# A minibinder at the exposed phenylalanine of a Bet v1-like protein

A phenylalanine stood out from one helix of the target, a Bet v1-like protein from Dikarya, offering an aromatic surface among mostly acidic neighbours. A 72-residue minibinder was modelled against this helix and the adjacent loops. Every structure described here, and every gain, loss or neutral effect, was a computational estimate rather than a measurement.

Target sequence: MASRIPMSNFVIESAVIEAPFSDVWHLIKLQDFAKFYSALEKSEWVKGTSPDTDIVRWTFKDGTVLEVKQEEHSTIEHYITYSIISSQPALTYTSAVSTVRLYPVTSGEHAGQTFVTWTGNFSSDADADAIEDAKFKRREALTDLAKAVAKK

Starting binder: SRDAEFARRAEDYVVYLGYIVRRYEKAIAAARASLSGGERERAIKAITKYFALRLSYYKGQFEKLIADYLAQ

In silico complex, binder last:
């Protein structure tokens, strides 16, 4: 029997961003992700019966199109939780729920900077390649976020 | 350091390009297993076109990372 290392259905990537909390938080709106994330060609609310449909379309430069639903948005605890509701091409797994959460760094050398976590919970049918794709994109986006908020 | 950050990001791109290829292979295998005839041929062409675009994009991003590093 071939031995296979168990794959995590939970991913987390994180970064300390050398910028004030409010500068970073300002960009953490699903419809604004294309303002920092270089893989996105466009991010936009999906038009419908309400201006706040909770669905954002992310059009990637690689040809992928996702629609994500805002499940939670806390301006008090500074996080946004979203789920993937459609993908073209179709996802290879059933579901994913992600959270971007910010913490102010309050002490130490990095005081006044921002700690960002970007988590994901994937259905059990997500394979190793799907998990690595999710982790890579999070690292790429966090790098881009840091560049977008960099100050002189 | 600048060199360490570059090495880490470059490794990320190399690994990720490999994952794109692996996902392509899996998609082709699935099409061969579930389709036949003209439908299979159309699916393989569409899958190949999508993954060619995806590979081209991330290869380009890797080349940009290298160019930016060398320009500094």
């Amino acid at each position: 029997m071939a031995s296979r290392i168990p794959m995590s259905n939970f991913v987390i990537e994180s970064a300390v961003i050398e910028a004030p909390f409010s500068d970073v938080w300002h960009l953490i709106k699903l419809q604004d992700f294309a303002k920092f994330y270089s893989a996105l060609e466009k991010s936009e609310w999906v038009k419908g019966t309400s201006p706040d449909t909770d669905i954002v379309r992310w059009t990637f430069k690689d040809g992928t199109v996702l629609e994500v639903k805002q499940e939670e948005h806390s301006t008090i605890e500074h996080y946004i939780t979203y789920s993937i509701i459609s993908s073209q091409p179709a996802l290879t797994y059933t579901s994913a729920v992600s959270t971007v959460r910010l913490y102010p760094v309050t002490s130490g050398e990095h005081a006044g900077q921002t700690f960002v976590t970007w988590t994901g919970n994937f259905s059990s049918d997500a394979d190793a390649d799907a998990i690595e794709d999710a982790k890579f994109k999070r690292r790429e986006a966090l790098t881009d976020l840091a560049k977008a908020v960099a100050k002189k | 350091s600048r060199d360490a950050e570059f090495a880490r990001r470059a490794e990320d791109y190399v690994v990720y390009l490999g994952y794109i290829v692996r996902r392509y292979e899996k998609a082709i295998a699935a099409a061969r297993a579930s389709l036949s005839g003209g439908e299979r041929e159309r699916a393989i062409k569409a899958i190949t076109k999508y993954f060619a675009l995806r590979l081209s994009y991330y290869k380009g991003q890797f080349e940009k990372l290298i160019a930016d590093y060398l320009a500094q």

The binder's first helix ran along the target helix bearing that phenylalanine, Phe136, while its second helix faced the target loop around Asp62. Each trial edited the parent, meaning the best design so far, and was compared with it. Throughout, edited residues belong to the binder, and the partners they touched belong to the target.

## The charged rim

Trial 1 made the edit Arg54→Lys. The arginine had rested against target Asp62 and formed salt bridges with Asp62 and Asp133, close to the like charge of Lys137. Predicted affinity increased, and the variant became the parent. Lysine kept the Asp62 contacts, lost the bridge to Asp133 and remained near Lys137, so the contacts alone did not explain the gain.

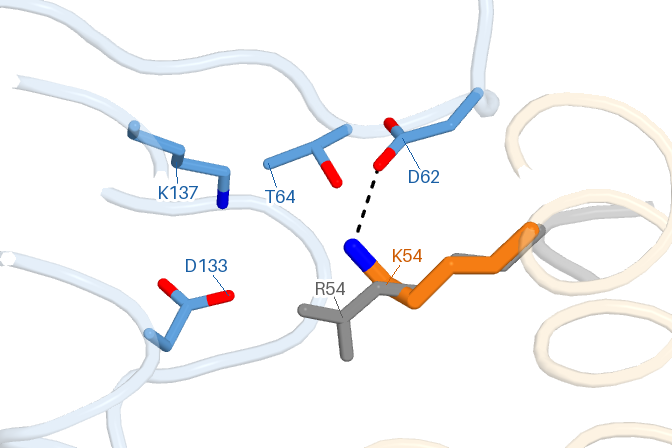
Arg54→Lys is shown with the old side chain in gray, the new one in orange, and target Asp62, Thr64, Asp133 and Lys137 in blue. These views use one predicted model apiece and draw its polar contacts as dashes; some don't hold up in repeat predictions, and the text doesn't count them.

Trial 2 combined Arg9→Asp/Leu53→Arg. In the parent, Arg9 paired with target Glu140 near Lys147, and Leu53 leaned on Asp62. The variant came out far behind in the prediction. The binder adopted a different pose, with Asp9 lacking a steady partner and Arg53 bridging to Glu140. Rearranging the charges may have drawn it out of register, though neither edit could be blamed alone.

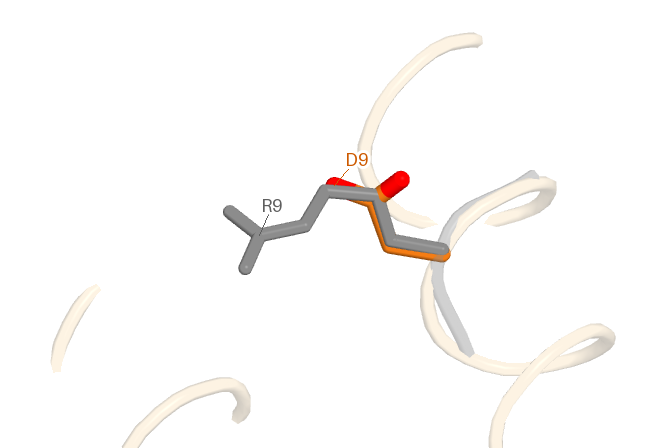
Arg9→Asp is shown with the parent laid onto the variant's pose, with no target residue near enough to draw.

## Tyrosines on Phe136 and the neighbouring loops

Trial 3, Tyr13→Lys/Tyr58→Gln, replaced rings that lay against target Phe136. Tyr13 had also touched and hydrogen-bonded to Glu140, while Tyr58 reached Asp62. A large predicted loss followed, and the binder could no longer be placed with confidence. Flexible polar side chains were probably poor substitutes for aromatic surfaces around the phenylalanine.

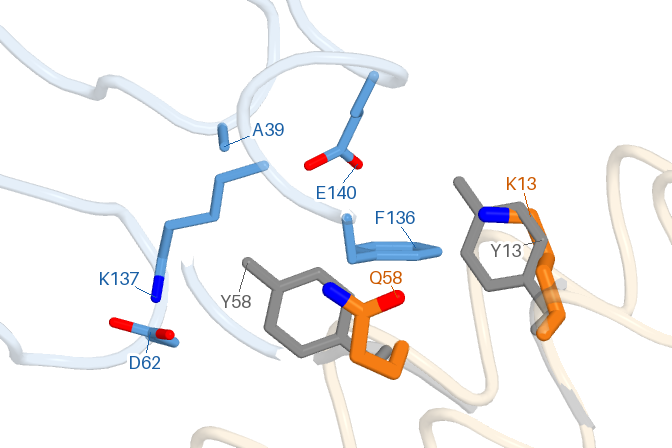
Tyr13→Lys/Tyr58→Gln is shown with target Ala39, Asp62, Phe136, Lys137 and Glu140.

Trial 4 introduced Tyr50→Asn/Tyr57→Phe. Tyr50 had hydrogen-bonded to target Thr64 and covered Pro89; Tyr57 had bonded to the Ser38 backbone while lying against Ala39, Lys61 and Asp62. The pair was predicted to diminish binding. Asn50 only grazed the target, and Phe57 retained just Ala39 and Lys61. The lost packing and hydroxyl bonds likely outweighed a new hydrogen bond from binder Lys54 to Thr64.

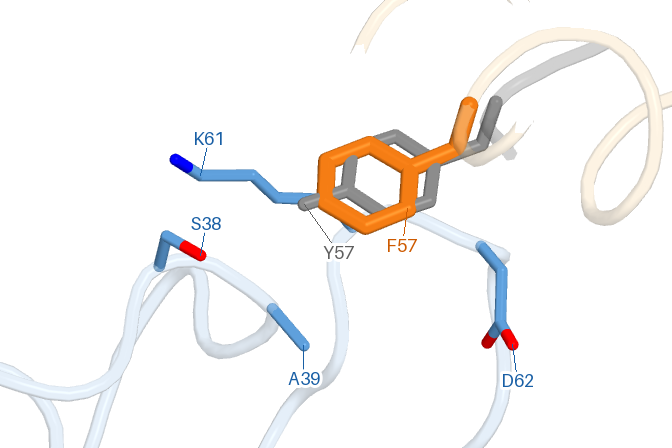
Tyr57→Phe is shown beside target Ser38, Ala39, Lys61 and Asp62.

In trial 5, Tyr13→Phe/Tyr57→Arg removed the hydroxyl bonded to target Glu140 and the ring lodged beside Ser38 and Ala39. Predicted affinity decreased sharply, and no reliable pose emerged. Arginine may have fitted badly next to target Lys61, but the missing hydroxyl at position 13 could also have contributed.

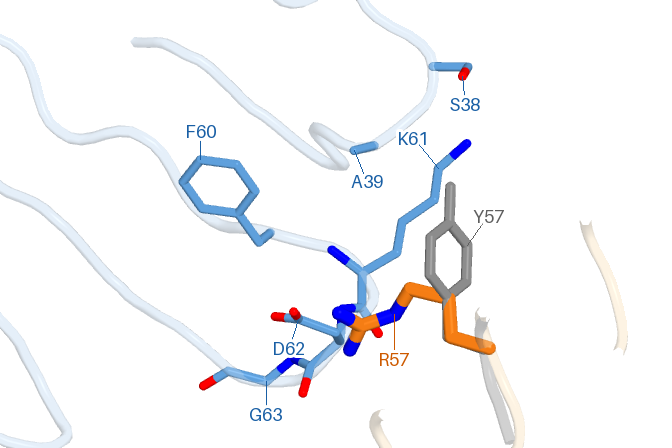
Tyr57→Arg is shown on the parent's pose with target Ser38, Ala39, Phe60, Lys61, Asp62 and Gly63.

Trial 6 made Tyr13→Glu alone, changing a residue that touched target Phe136 and Glu140. The edit was predicted to be very harmful and left the binder's placement uncertain. Position 13 was therefore sensitive in its own right. Loss of the ring against Phe136 was a likely cause, perhaps compounded by repulsion from Glu140.

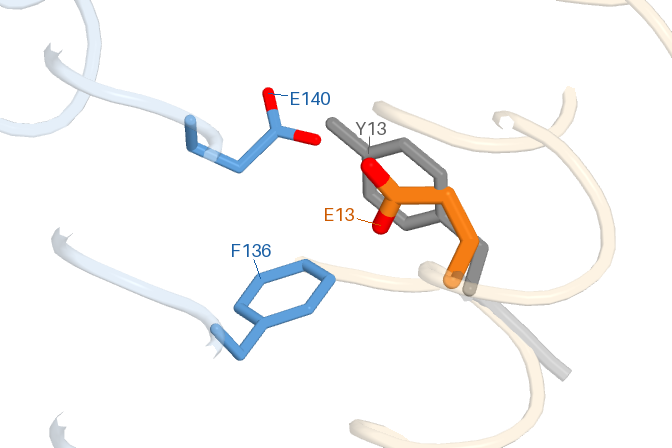
Tyr13→Glu is shown on the parent's pose with target Phe136 and Glu140.

Trial 7 paired Tyr13→Asn/Tyr50→Lys, replacing that same tyrosine and the one spanning target Thr64 and Pro89. The predicted loss was large. Asn13 scarcely reached Phe136, while Lys50 met Pro89 without bonding to Thor64. This was consistent with a need for aromatic bulk at position 13, although the second edit clouded the comparison.

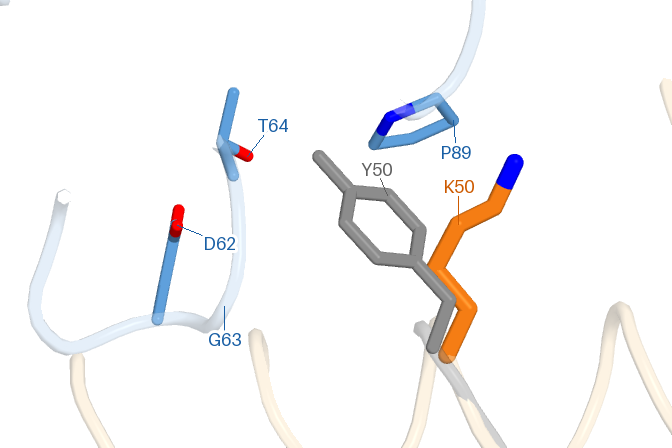
Tyr50→Lys is shown with target Asp62, Gly63, Thr64 and Pro89.

Trial 8 made Glu5→Arg/Tyr50→Asn. Glu5 had no lasting target contact, whereas Tyr50 engaged Thr64 and Pro89. The variant came out behind in the prediction, leaving Arg54→Lys as the parent's only edit. Arg5 found no partner, Asn50 touched Pro89 but lost the Thor64 bond, and binder Leu53 slipped off Asp62. Shrinking position 50 seemed the likelier cause, though it was not isolated.

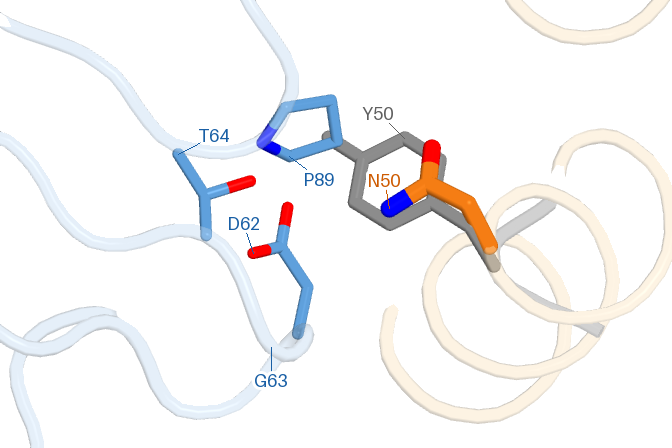
Tyr50→Asn is shown with target Asp62, Gly63, Thr64 and Pro89.

## The acidic patch around Asp129

Trial 9 introduced Tyr19→Arg/Leu53→Lys, at residues that had rested on target Glu132 and Asp62, respectively. The pair was predicted to boost binding and was carried forward. Arg19 kept the Glu132 contact and added a salt bridge to Asp129, while Lys53 lay across Asp62 and Gly63. Flexible side chains may have settled more easily onto these polar surfaces, but the edits' shares could not be separated.

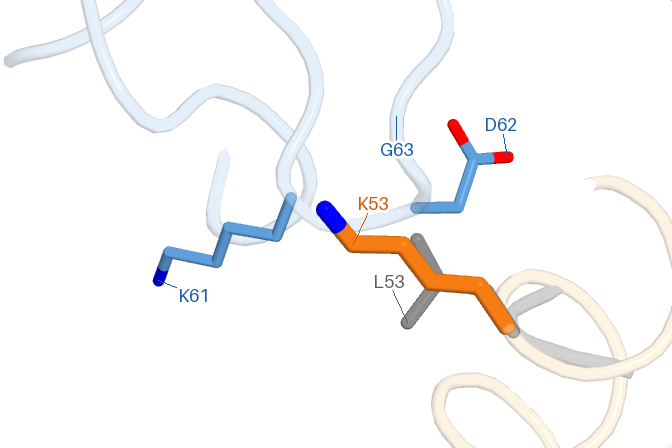
Leu53→Lys is shown beside target Lys61, Asp62 and Gly63.

Trial 10 made Arg19→Val/Arg23→Met. Arg19 had engaged target Asp129 and Glu132, and Arg23 had touched Asp129 and bridged to Asp133. This variant came out ahead in the prediction and became the parent. Val19 sat against Asp129, Met23 only brushed Asp129 and Asp133, and binder Arg22 and Lys26 gained packing against Asp129. Thinning a crowded cluster of positive side chains may have let the remaining ones fit more closely, compensating for the lost salt bridges.

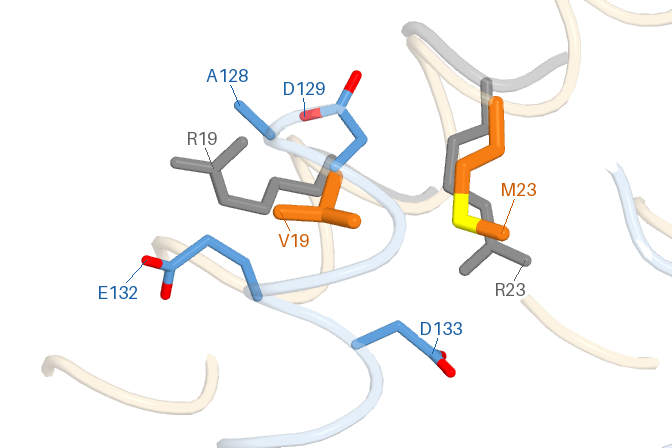
Arg19→Val/Arg23→Met is shown with target Ala128, Asp129, Glu132 and Asp133.

## The Asp62 loop and the interface margins

Trial 11 combined Tyr50→Phe/Lys53→Arg. Tyr50 had covered target Gly63, Thr64 and Pro89 and hydrogen-bonded to Thr64; Lys53 had touched Asp62 and Gly63. Predicted affinity was essentially unchanged, and the parent was retained. Phe50 kept Gly63 and Pro89, while Arg53 added a hydrogen bond to the Lys61 backbone. The ring at position 50 thus seemed more important than its hydroxyl, unless the arginine masked a loss.

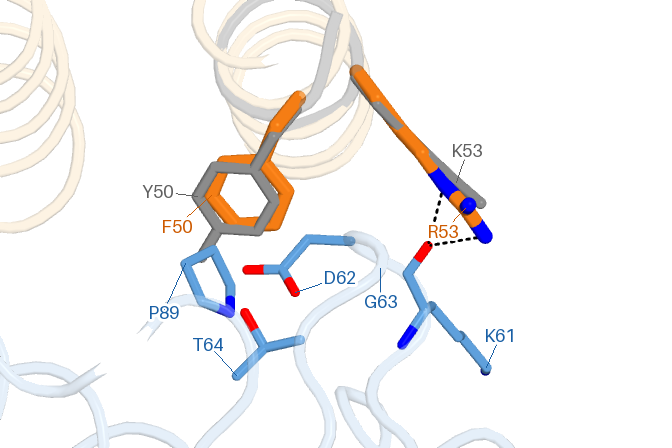
Tyr50→Phe/Lys53→Arg is shown with target Lys61, Asp62, Gly63, Thr64 and Pro89.

Trial 12 made Asp12→Gly/Lys54→Gln. Asp12 had touched target Phe136 and paired with Arg139, and Lys54 had bridged to Asp62. Together the edits were predicted to be harmless. Gly12 made only glancing contact, and Gln54 held Asp62 through a hydrogen bond. Binder Arg9 and Tyr13 regained links to Glu140 that this parent lacked, while binder Tyr16 lost a hydrogen bond to Lys137. These exchanges may have balanced out.

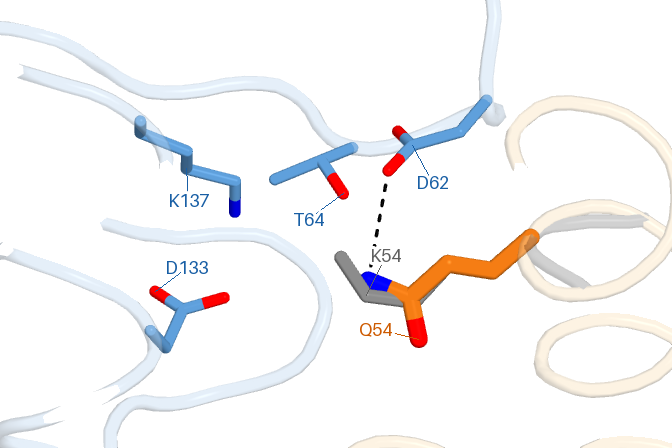
Lys54→Gln is shown with target Asp62, Thr64, Asp133 and Lys137.

In trial 13, Lys53→Met removed the charge from a side chain lying on target Asp62 and Gly63. The variant came out level in the prediction. Methionine kept only the Asp62 contact, and binder Tyr50 lost its packing against Thor64. Despite the acidic neighbour, position 53 apparently did not need a positive charge.

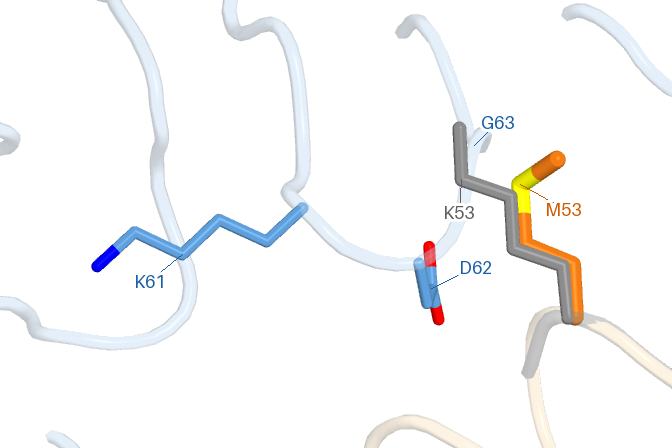
Lys53→Met is shown beside target Lys61, Asp62 and Gly63.

Trial 14 paired Asp12→Gly/Ala52→Val, changing the partner of target Phe136 and Arg139 along with an alanine that had no regular contact. Predicted binding stayed about the same. Gly12 hardly reached the target, and Val52 remained unengaged. Binder Arg9 and Tyr13 again picked up Glu140, while Tyr16 lost its bond to target Lys137 and Lys26 its packing on target Asp129. The Arg139 salt bridge appeared dispensable, perhaps because the Glu140 contacts replaced it.

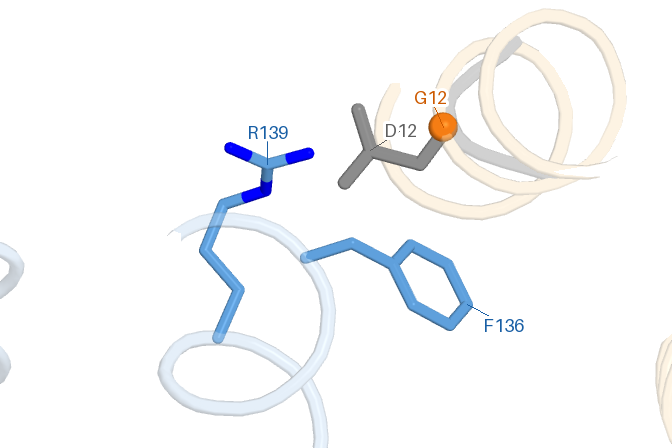
Asp12→Gly is shown with target Phe136 and Arg139.

Trial 15 introduced Lys53→His/Glu63→Leu. The lysine had lain on target Asp62 and Gly63, whereas binder Glu63 had no steady partner. There was no clear predicted gain or loss. His53 touched Asp62 and hydrogen-bonded to the Lys61 backbone, and Leu63 stayed free of the target. The new bond may have offset the packing that binder Tyr50 lost against Thor64.

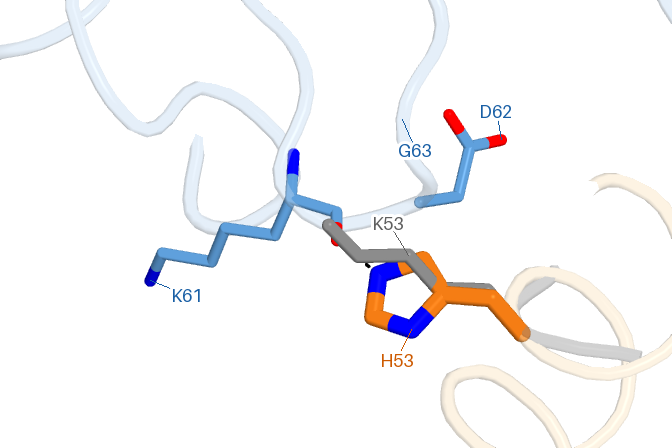
Lys53→His is shown with target Lys61, Asp62 and Gly63.

Trial 16 made Lys54→Thr/Tyr57→Glu. Lys54 had paired with target Asp62, and Tyr57 had nestled among Ser38, Ala39, Lys61 and Asp62. The edits were predicted to diminish binding greatly. The binder shifted to another pose, where Thr54 met target Phe10 and hydrogen-bonded to Asn121, and Glu57 had no stable contact. Removing a ring and a positive charge while adding an acid near Asp62 probably made the original arrangement unfavorable.

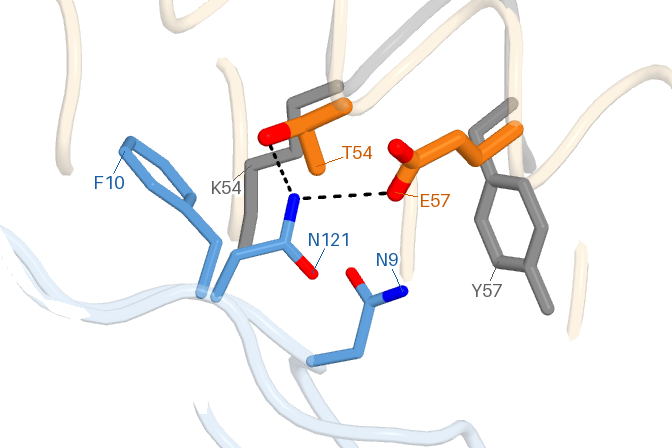
Lys54→Thr/Tyr57→Glu is shown with target Asn9, Phe10 and Asn121, with the parent laid onto the variant's pose.

Trial 17 combined Ala30→Glu/Lys53→His, replacing an alanine without a steady partner and the lysine on target Asp62 and Gly63. The predicted effect was neutral. Glu30 made no lasting contact, and His53 again touched Asp62 and bonded to the Lys61 backbone. Binder Lys26, Tyr50 and Tyr57 lost packing against Asp129, Thor64 and Ala39, respectively, suggesting that the interface could absorb small adjustments.

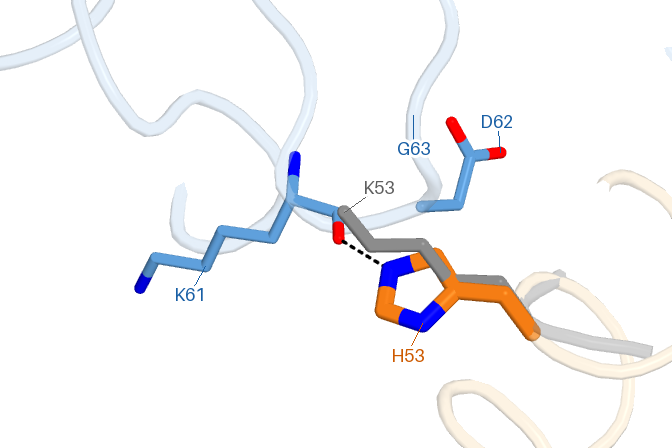
Lys53→His is shown beside target Lys61, Asp62 and Gly63.

## The interface as a whole

The best design was the variant from trial 10, which came out far ahead of the start in the prediction. It differed from the start by Tyr19→Val/Arg23→Met/Leu53→Lys/Arg54→Lys, and its interface was modelled with confidence.

Final binder: SRDAEFARRAEDYVVYLGVIVRMYEKAIAAARASLSGGERERAIKAITKYFAKKLSYYKGQFEKLIADYLAQ

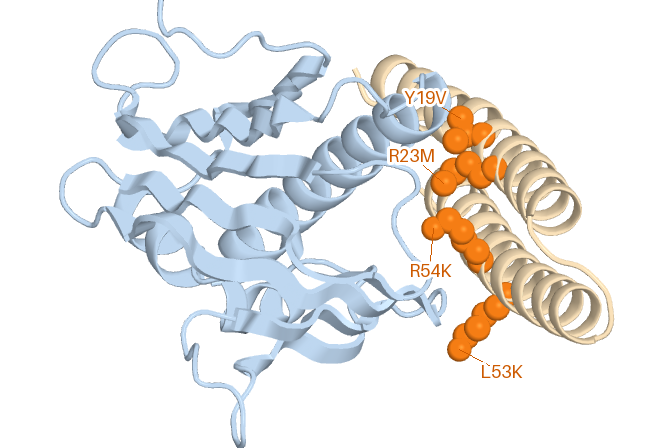
The final complex is shown with the target in pale blue, the binder in pale orange, and side chains that differ from the start as orange spheres.

The predictions favored an aromatic core, with binder Tyr13, Tyr16 and Tyr58 gathered around target Phe136. The evidence was firmest for Tyr13, since Tyr58 was edited only in a pair and Tyr16 never. Against the target's loops, paired edits pointed to tyrosine at position 57 and a ring, either tyrosine or phenylalanine, at position 50.

Around that core, the predictions preferred lysine to arginine at binder position 54, with glutamine tolerated in a paired edit. Near target Asp129, they favored uncharged Val19 and Met23 together, alongside the salt bridges of Arg22 and Lys26. Position 53 accepted lysine, methionine or histidine, and arginine in one of its two pairings, while position 12 accepted glycine. The changes to avoid, by these predictions, were replacing the core tyrosines with charged or nonaromatic polar residues, and reversing the charge at position 9 while placing arginine at 53.